# Editing a nanobody against a dinitrogenase cofactor biosynthesis protein

The target was a bacterial dinitrogenase iron-molybdenum cofactor biosynthesis domain-containing protein: MKIAVATTDKITVNEHFGRTENFSIFVITSDGPVKVEEVGVEPLSTGNKNHPFDKERFQSIAEALKGCERVYVTKIGERPAAELKKIGIEPVVSQGEISSIGPEI

The starting binder was a 113-residue nanobody: EVQLVESGGGVVQPGGSLRLSCVASRITSRSNPRAWYRQTPGNQRDWLATIGSKRSTFYADSVKGRFTVSRDNAKNTVYLQMNSLRPEDTALYYCRDFRGRYWGQGTLVTVSS

Co-folded model of the target and the binder:
Amino acid sequence: MKIAVATTDKITVNEHFGRTENFSIFVITSDGPVKVEEVGVEPLSTGNKNHPFDKERFQSIAEALKGCERVYVTKIGERPAAELKKIGIEPVVSQGEISSIGPEI
Amino acid sequence: EVQLVESGGGVVQPGGSLRLSCVASRITSRSNPRAWYRQTPGNQRDWLATIGSKRSTFYADSVKGRFTVSRDNAKNTVYLQMNSLRPEDTALYYCRDFRGRYWGQGTLVTVSS
Repeated sequence: MKIAVATTDKITVNEHFGRTENFSIFVITSDGPVKVEEVGVEPLSTGNKNHPFDKERFQSIAEALKGCERVYVTKIGERPAAELKKIGIEPVVSQGEISSIGPEI
Repeated sequence: EVQLVESGGGVVQPGGSLRLSCVASRITSRSNPRAWYRQTPGNQRDWLATIGSKRSTFYADSVKGRFTVSRDNAKNTVYLQMNSLRPEDTALYYCRDFRGRYWGQGTLVTVSS
């Protein structure tokens, strides 16, 4: 199982889906999450809630998350969450340690 | 908690090689996956390479083909073989396992003429 995490400190889930410039990619194993990739992205939003959904940026982020079953973030808007689910990626809102992420939600 | 100690850093010319070591202090972490990161001043730590408990390996694009991660479980040690070093590889290098909650002191690699 492959997952993506929005993180700047590399030890906790600490970034908003729309603001992150980066995702850390892990494989969930019996030994816990194992880091396998780091992917840079253009942020989906500028923080302005009145901006329309940027389909092109979302598509770029979705390509960066290809093969991930879940994405762990501190926050995510309704539209991006819905779009992720359409492509088979479950958004998980969390603020905990990455080491605590397991196969079950 | 697992304590990891990085060593093997030094000064090397461009094109040179170094081998870094990451020794774990506890036997229960002997086979755990470990990863190498590096950091330059004012920047976040960048992931470089991971080695799994069954010796599967993963690399960041920036080091793929030049760096090789390996492990010797009898010595509780993970290695990073760094070849074809460039000035931009100058950094403080860290090793972590995936249960770690802190960063160690790291080992410094300087690539300069």

The site centred on the target strand from P33 to E37, with loop residues T8, K10, D31 and E97 around it. The binder's P33, W47, T50, F58 and F98 lay against the strand, while its Y37 and Q44 met target K10 and T8. Binder S53 hydrogen-bonded to target D31, and binder R101 formed a salt bridge with target E97.

All structures and outcomes here were computed, so each verdict reflects a predicted interface rather than a measured affinity. Each step edited the binder and was compared with the parent sequence, the best design up to that point. Numbering is sequential along each chain and follows no antibody scheme.

## The central strand and its CDR contacts

The first step, S31I, N32T, F98A and R101K, was predicted to be deleterious. Binder F98 had rested against target F26, P33, V34 and K35, a surface that alanine could hardly cover. The variant could not be placed reliably, however, so the loss could not be traced to any one edit.

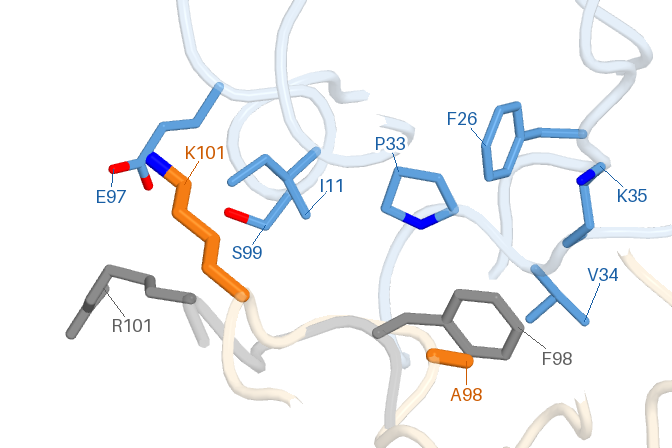
F98A and R101K overlaid on the parent's pose near target F26, P33, V34, K35 and E97, with old side chains gray, new ones orange and target residues blue. In every panel, a dashed line is a polar contact in that particular model; some don't hold up in repeat predictions, and the text doesn't count them.

The combination of N32F, S56N, F58W and F98S was predicted to be strongly beneficial. F32 settled against target D31, which asparagine had only grazed, and the larger ring of W58 reached target V34 as well as V36. S98 gave up the phenylalanine's packing for light contact with target D31, P33 and S99, while position 56 stayed out of the interface. The added aromatic surface may have outweighed what was removed. All four edits entered the parent sequence.

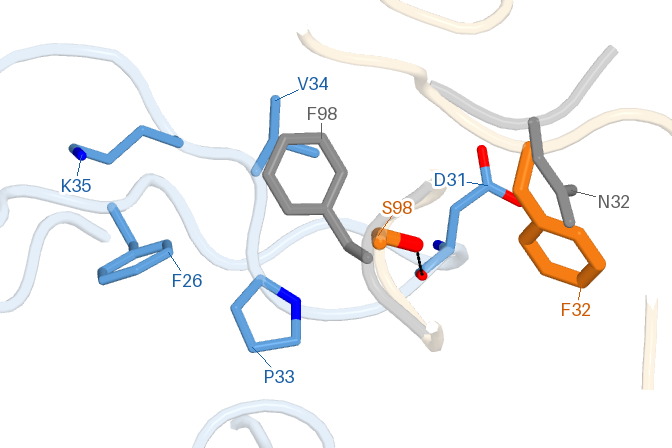
F98S and N32F beside target F26, D31, P33, V34 and K35.

Next came F32W, T50I and S98G, predicted to be strongly deleterious, with no dependable binding geometry. Binder T50 had lain against target K35 and hydrogen-bonded to its backbone. Isoleucine keeps threonine's branched shape but lacks the hydroxyl, a plausible cost, although the bulkier W32 or the more flexible G98 could also have mattered.

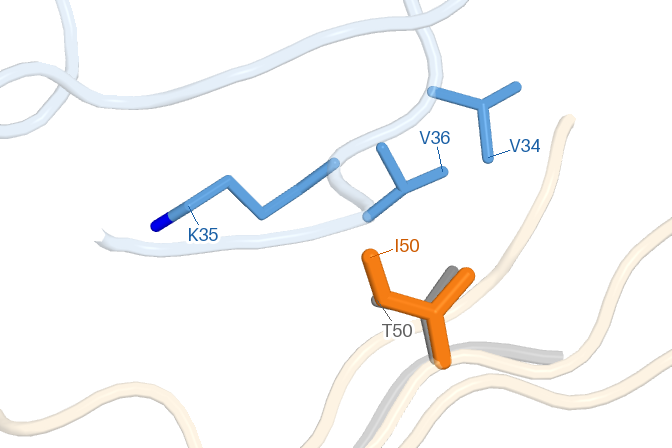
T50I superimposed on the parent's pose, with target V34, K35 and V36.

For P33I with G100N, the prediction was strongly deleterious, and the binder's placement became uncertain. Binder P33 had sat against target D31 and V34, whereas G100 had no persistent contact. Proline restricts the backbone, so replacing it may have loosened CDR1 as well as altering the fit.

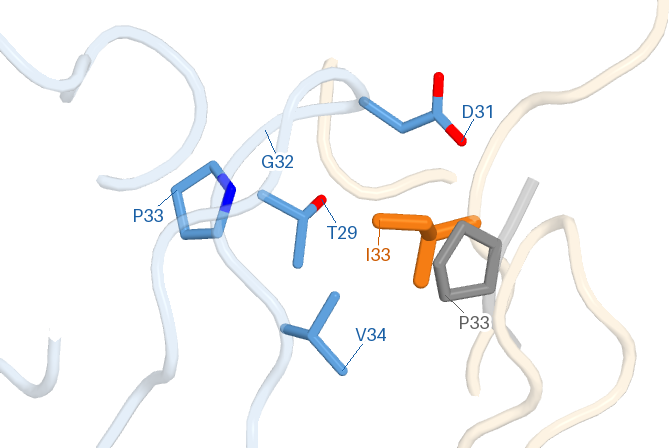
Binder P33I among target T29, D31, G32, P33 and V34.

## CDR2 and the target's D31 loop

R30T and S53N together were predicted to be strongly deleterious. Binder R30 had no steady partner at this stage, but S53 hydrogen-bonded to target D31. Asparagine can also donate a hydrogen bond, though its longer reach may not have suited that carboxylate. No reliable complex emerged to check this against.

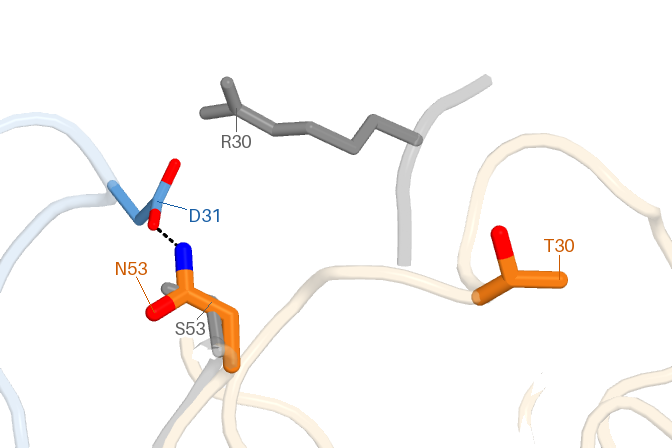
S53N and R30T with target D31.

Pairing S53T with R96I was also predicted to be strongly deleterious and left the binding mode unresolved. Binder R96 had only brushed target K10 and I11. Threonine retained a hydroxyl for target D31, so if position 53 was responsible, the extra methyl group may have crowded or misdirected the bond.

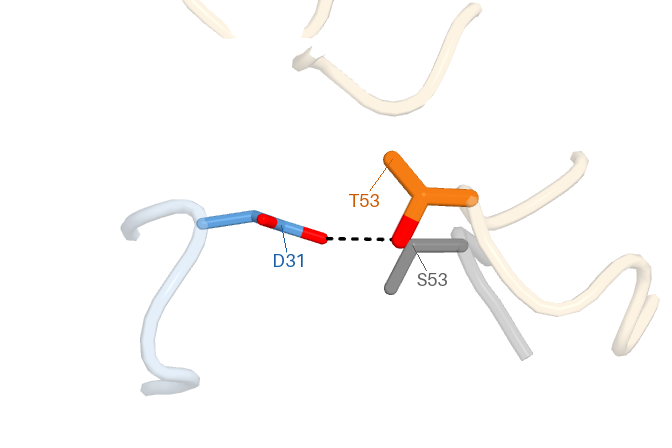
S53T next to target D31.

The step combining S53N and S98Y was predicted to be strongly deleterious, again without a trustworthy pose. It altered the serine bonded to target D31 and put a large ring where S98 had made only glancing contacts. Either edit could have disturbed the fit around that loop.

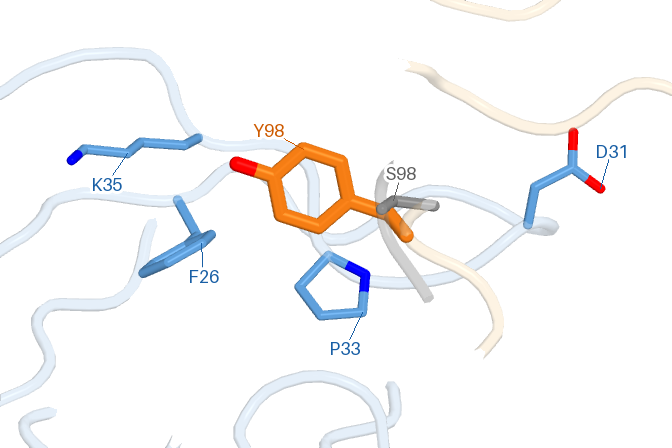
S98Y near target F26, D31, P33 and K35.

## CDR3 beside target E97

S98V with R101H was predicted to be strongly deleterious, and no convincing placement was found. Binder R101 had both leaned on target E97 and paired with its charge. Histidine is shorter and mostly uncharged at neutral pH, so it probably could not keep that salt bridge, while valine removed the hydroxyl at 98.

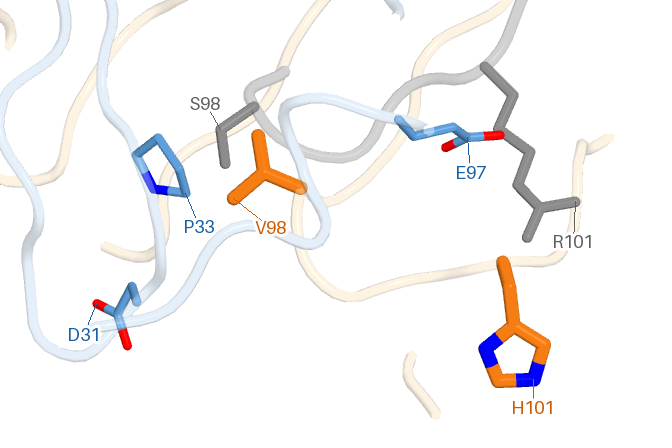
S98V and R101H with target D31, P33 and E97.

S31P, R99K and R101K were predicted to be beneficial and were carried forward. K101 preserved the packing and salt bridge with target E97, suggesting that a long cation sufficed there. Binder P31 now grazed target D31, and K99 brushed target D31 and G32 in addition to S99. The unedited W103 also gained packing against target I11. Proline may have steadied CDR1, but its share could not be separated from that of the lysines.

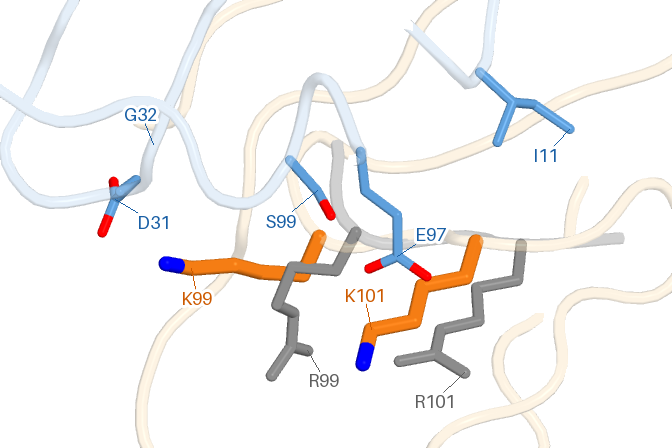
R101K and R99K with target I11, D31, G32, E97 and S99.

## The target backbone from D31 to K35

P33I and G100N, tried on this newer parent sequence, were again predicted to be strongly deleterious. Binder P33 had still rested on target D31 and V34, and G100 had lightly touched target S99. The variant had no reliable pose, so the intervening edits had evidently not made this pair tolerable.

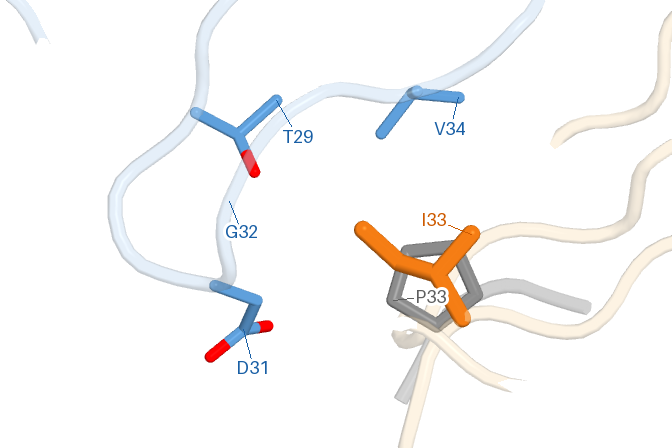
Binder P33I beside target T29, D31, G32 and V34.

Introducing S98F and Y102F was predicted to be strongly deleterious. In the parent sequence, S98 had come to hydrogen-bond with the backbone of target D31. Phenylalanine exchanged that bond for packing against target D31 and G32, and binder F32 lost its own packing on D31. Position 102 skimmed target I11 with either ring, which pointed to position 98 as the likelier cause.

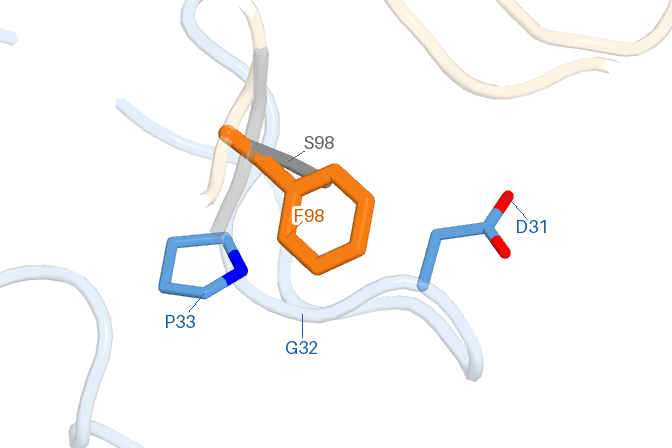
S98F against target D31, G32 and P33.

K54S with S98N was predicted to be beneficial, and both edits were kept. Position 54 made no steady contact before or after. N98 hydrogen-bonded to the backbone of target P33 as well as D31, where serine had bonded only to D31. An amide can bridge neighbouring backbone groups, which offered a reasonable explanation, although K54S may have contributed indirectly.

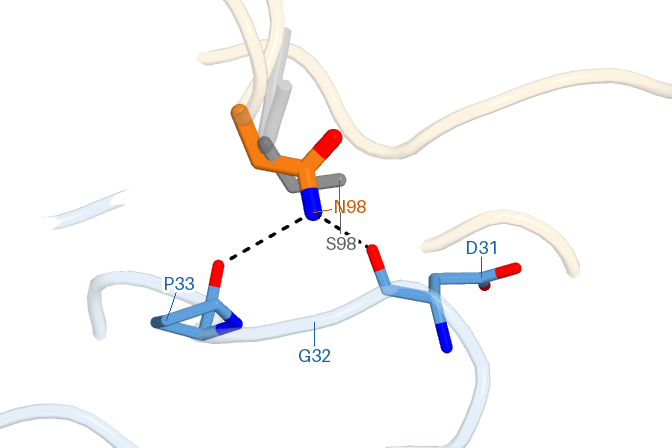
S98N alongside target D31, G32 and P33.

A strongly deleterious outcome was predicted for F32A with T50M, which could not be positioned with confidence. Binder F32 had been touching target D31 only lightly, while T50 still bonded to the backbone of target K35. Methionine, like isoleucine earlier, offered no hydroxyl to that strand, though losing the ring at 32 may have added to the damage.

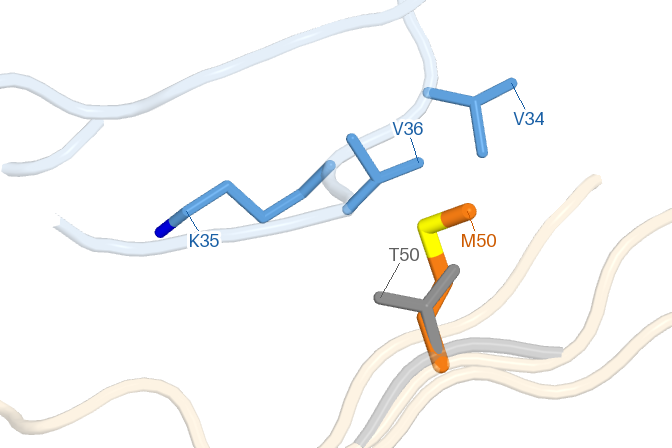
T50M overlaid on the parent's pose near target V34, K35 and V36.

## Between the target's K10 loop and the strand

R96L and G100N were predicted to be beneficial and joined the parent sequence. Binder R96 had by then been hydrogen-bonding to the backbone of target K10. Leucine traded that bond for hydrophobic contact with target I11, and binder W103 gained a hydrogen bond to the backbone of target D9. A compact aliphatic side chain may have let this loop sit more snugly. N100, like glycine, merely grazed target I11, and its acceptance here made P33I the likelier culprit in the earlier pairings.

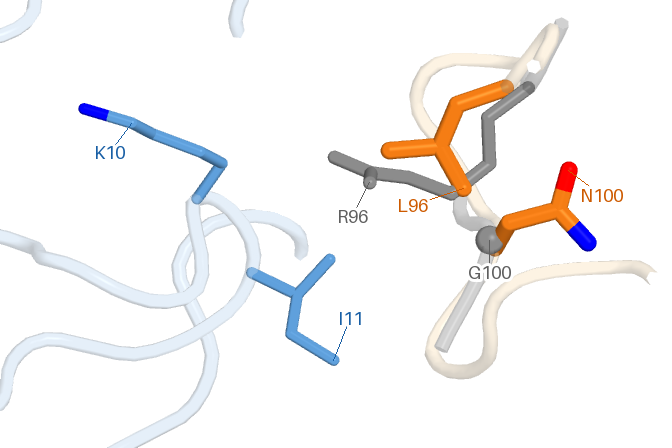
R96L and G100N beside target K10 and I11.

The set F32Y, L96V, N98P and N100Y was predicted to be strongly deleterious. Y32 kept only a light touch on target D31, the shorter V96 lost target I11, and P98, with no hydrogen-bond donor, gave up the bonds to target D31 and P33. Hydrogen bonds also disappeared from binder Q44, K99 and W103 to target K10, D31 and D9, respectively. Y100 found new packing against target F26, apparently too little to offset such widespread loosening.

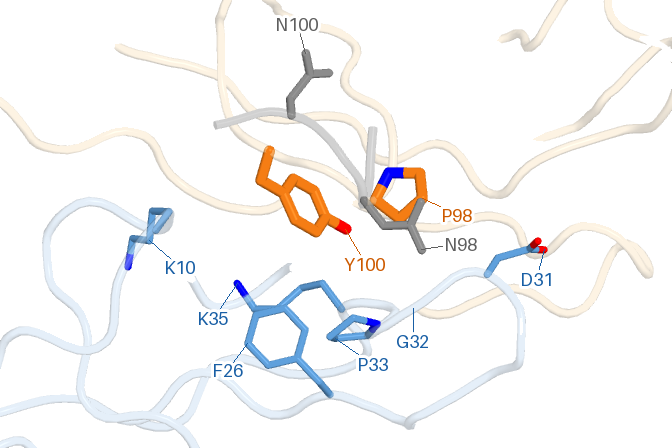
N100Y and N98P with target K10, F26, D31, G32, P33 and K35.

T50Q with N100D was predicted to be strongly deleterious and yielded no credible pose. Glutamine is polar, but may have been too long to reproduce threonine's bond to the backbone of target K35. Aspartate also put a charge where N100 had brushed the target's nonpolar I11, so the cause remained ambiguous.

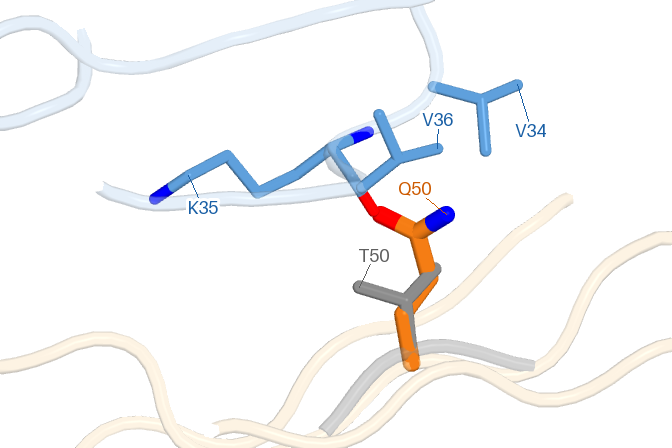
T50Q superimposed on the parent's pose beside target V34, K35 and V36.

## The whole interface

The best design was the one produced by the R96L and G100N step, and its predicted interface was confident and far better than the starting one. It carried S31P, N32F, K54S, S56N, F58W, R96L, F98N, R99K, G100N and R101K.

Its sequence was: EVQLVESGGGVVQPGGSLRLSCVASRITSRPFPRAWYRQTPGNQRDWLATIGSSRNTWYADSVKGRFTVSRDNAKNTVYLQMNSLRPEDTALYYCLDNKNKYWGQGTLVTVSS

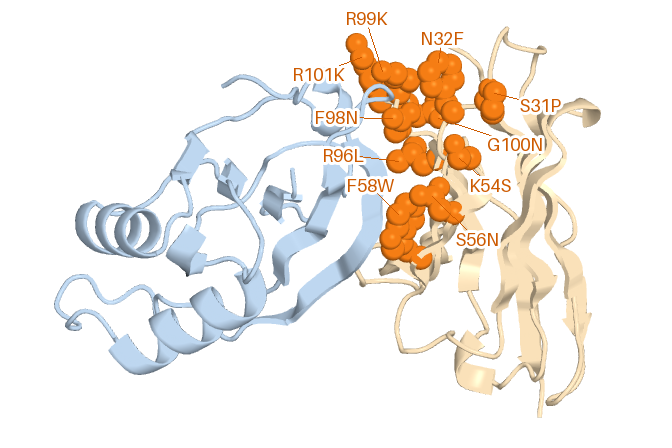
The final complex, with the target pale blue, the binder pale orange and side chains that differ from the start shown as orange spheres.

Along the target strand, the predictions favored broad packing combined with hydrogen bonds to the backbone. Binder W47 and W58 covered target V34 to E37, binder P33 fitted against target D31 and V34, and T50 bonded to target K35. Binder position 98 did best with a compact hydrogen-bonding side chain, serine or preferably asparagine. Target D31 was surrounded by the binder's F32 ring, S53 hydroxyl and R30 salt bridge, with N98 and K99 bonding to its backbone.

On the flanks, the predictions favored a long cation at binder position 101 for target E97, and leucine at 96 for target I11. Framework residues Y37, Q44 and W103 held the target loop from T8 to I11 through packing and hydrogen bonds.

The predictions disfavored variants that replaced binder P33, T50 or S53, put histidine at 101, or exchanged the small polar residue at 98 for an aromatic or nonpolar one. Because edits always came in groups, these preferences remain inferences, best supported where the same position pointed the same way across different steps.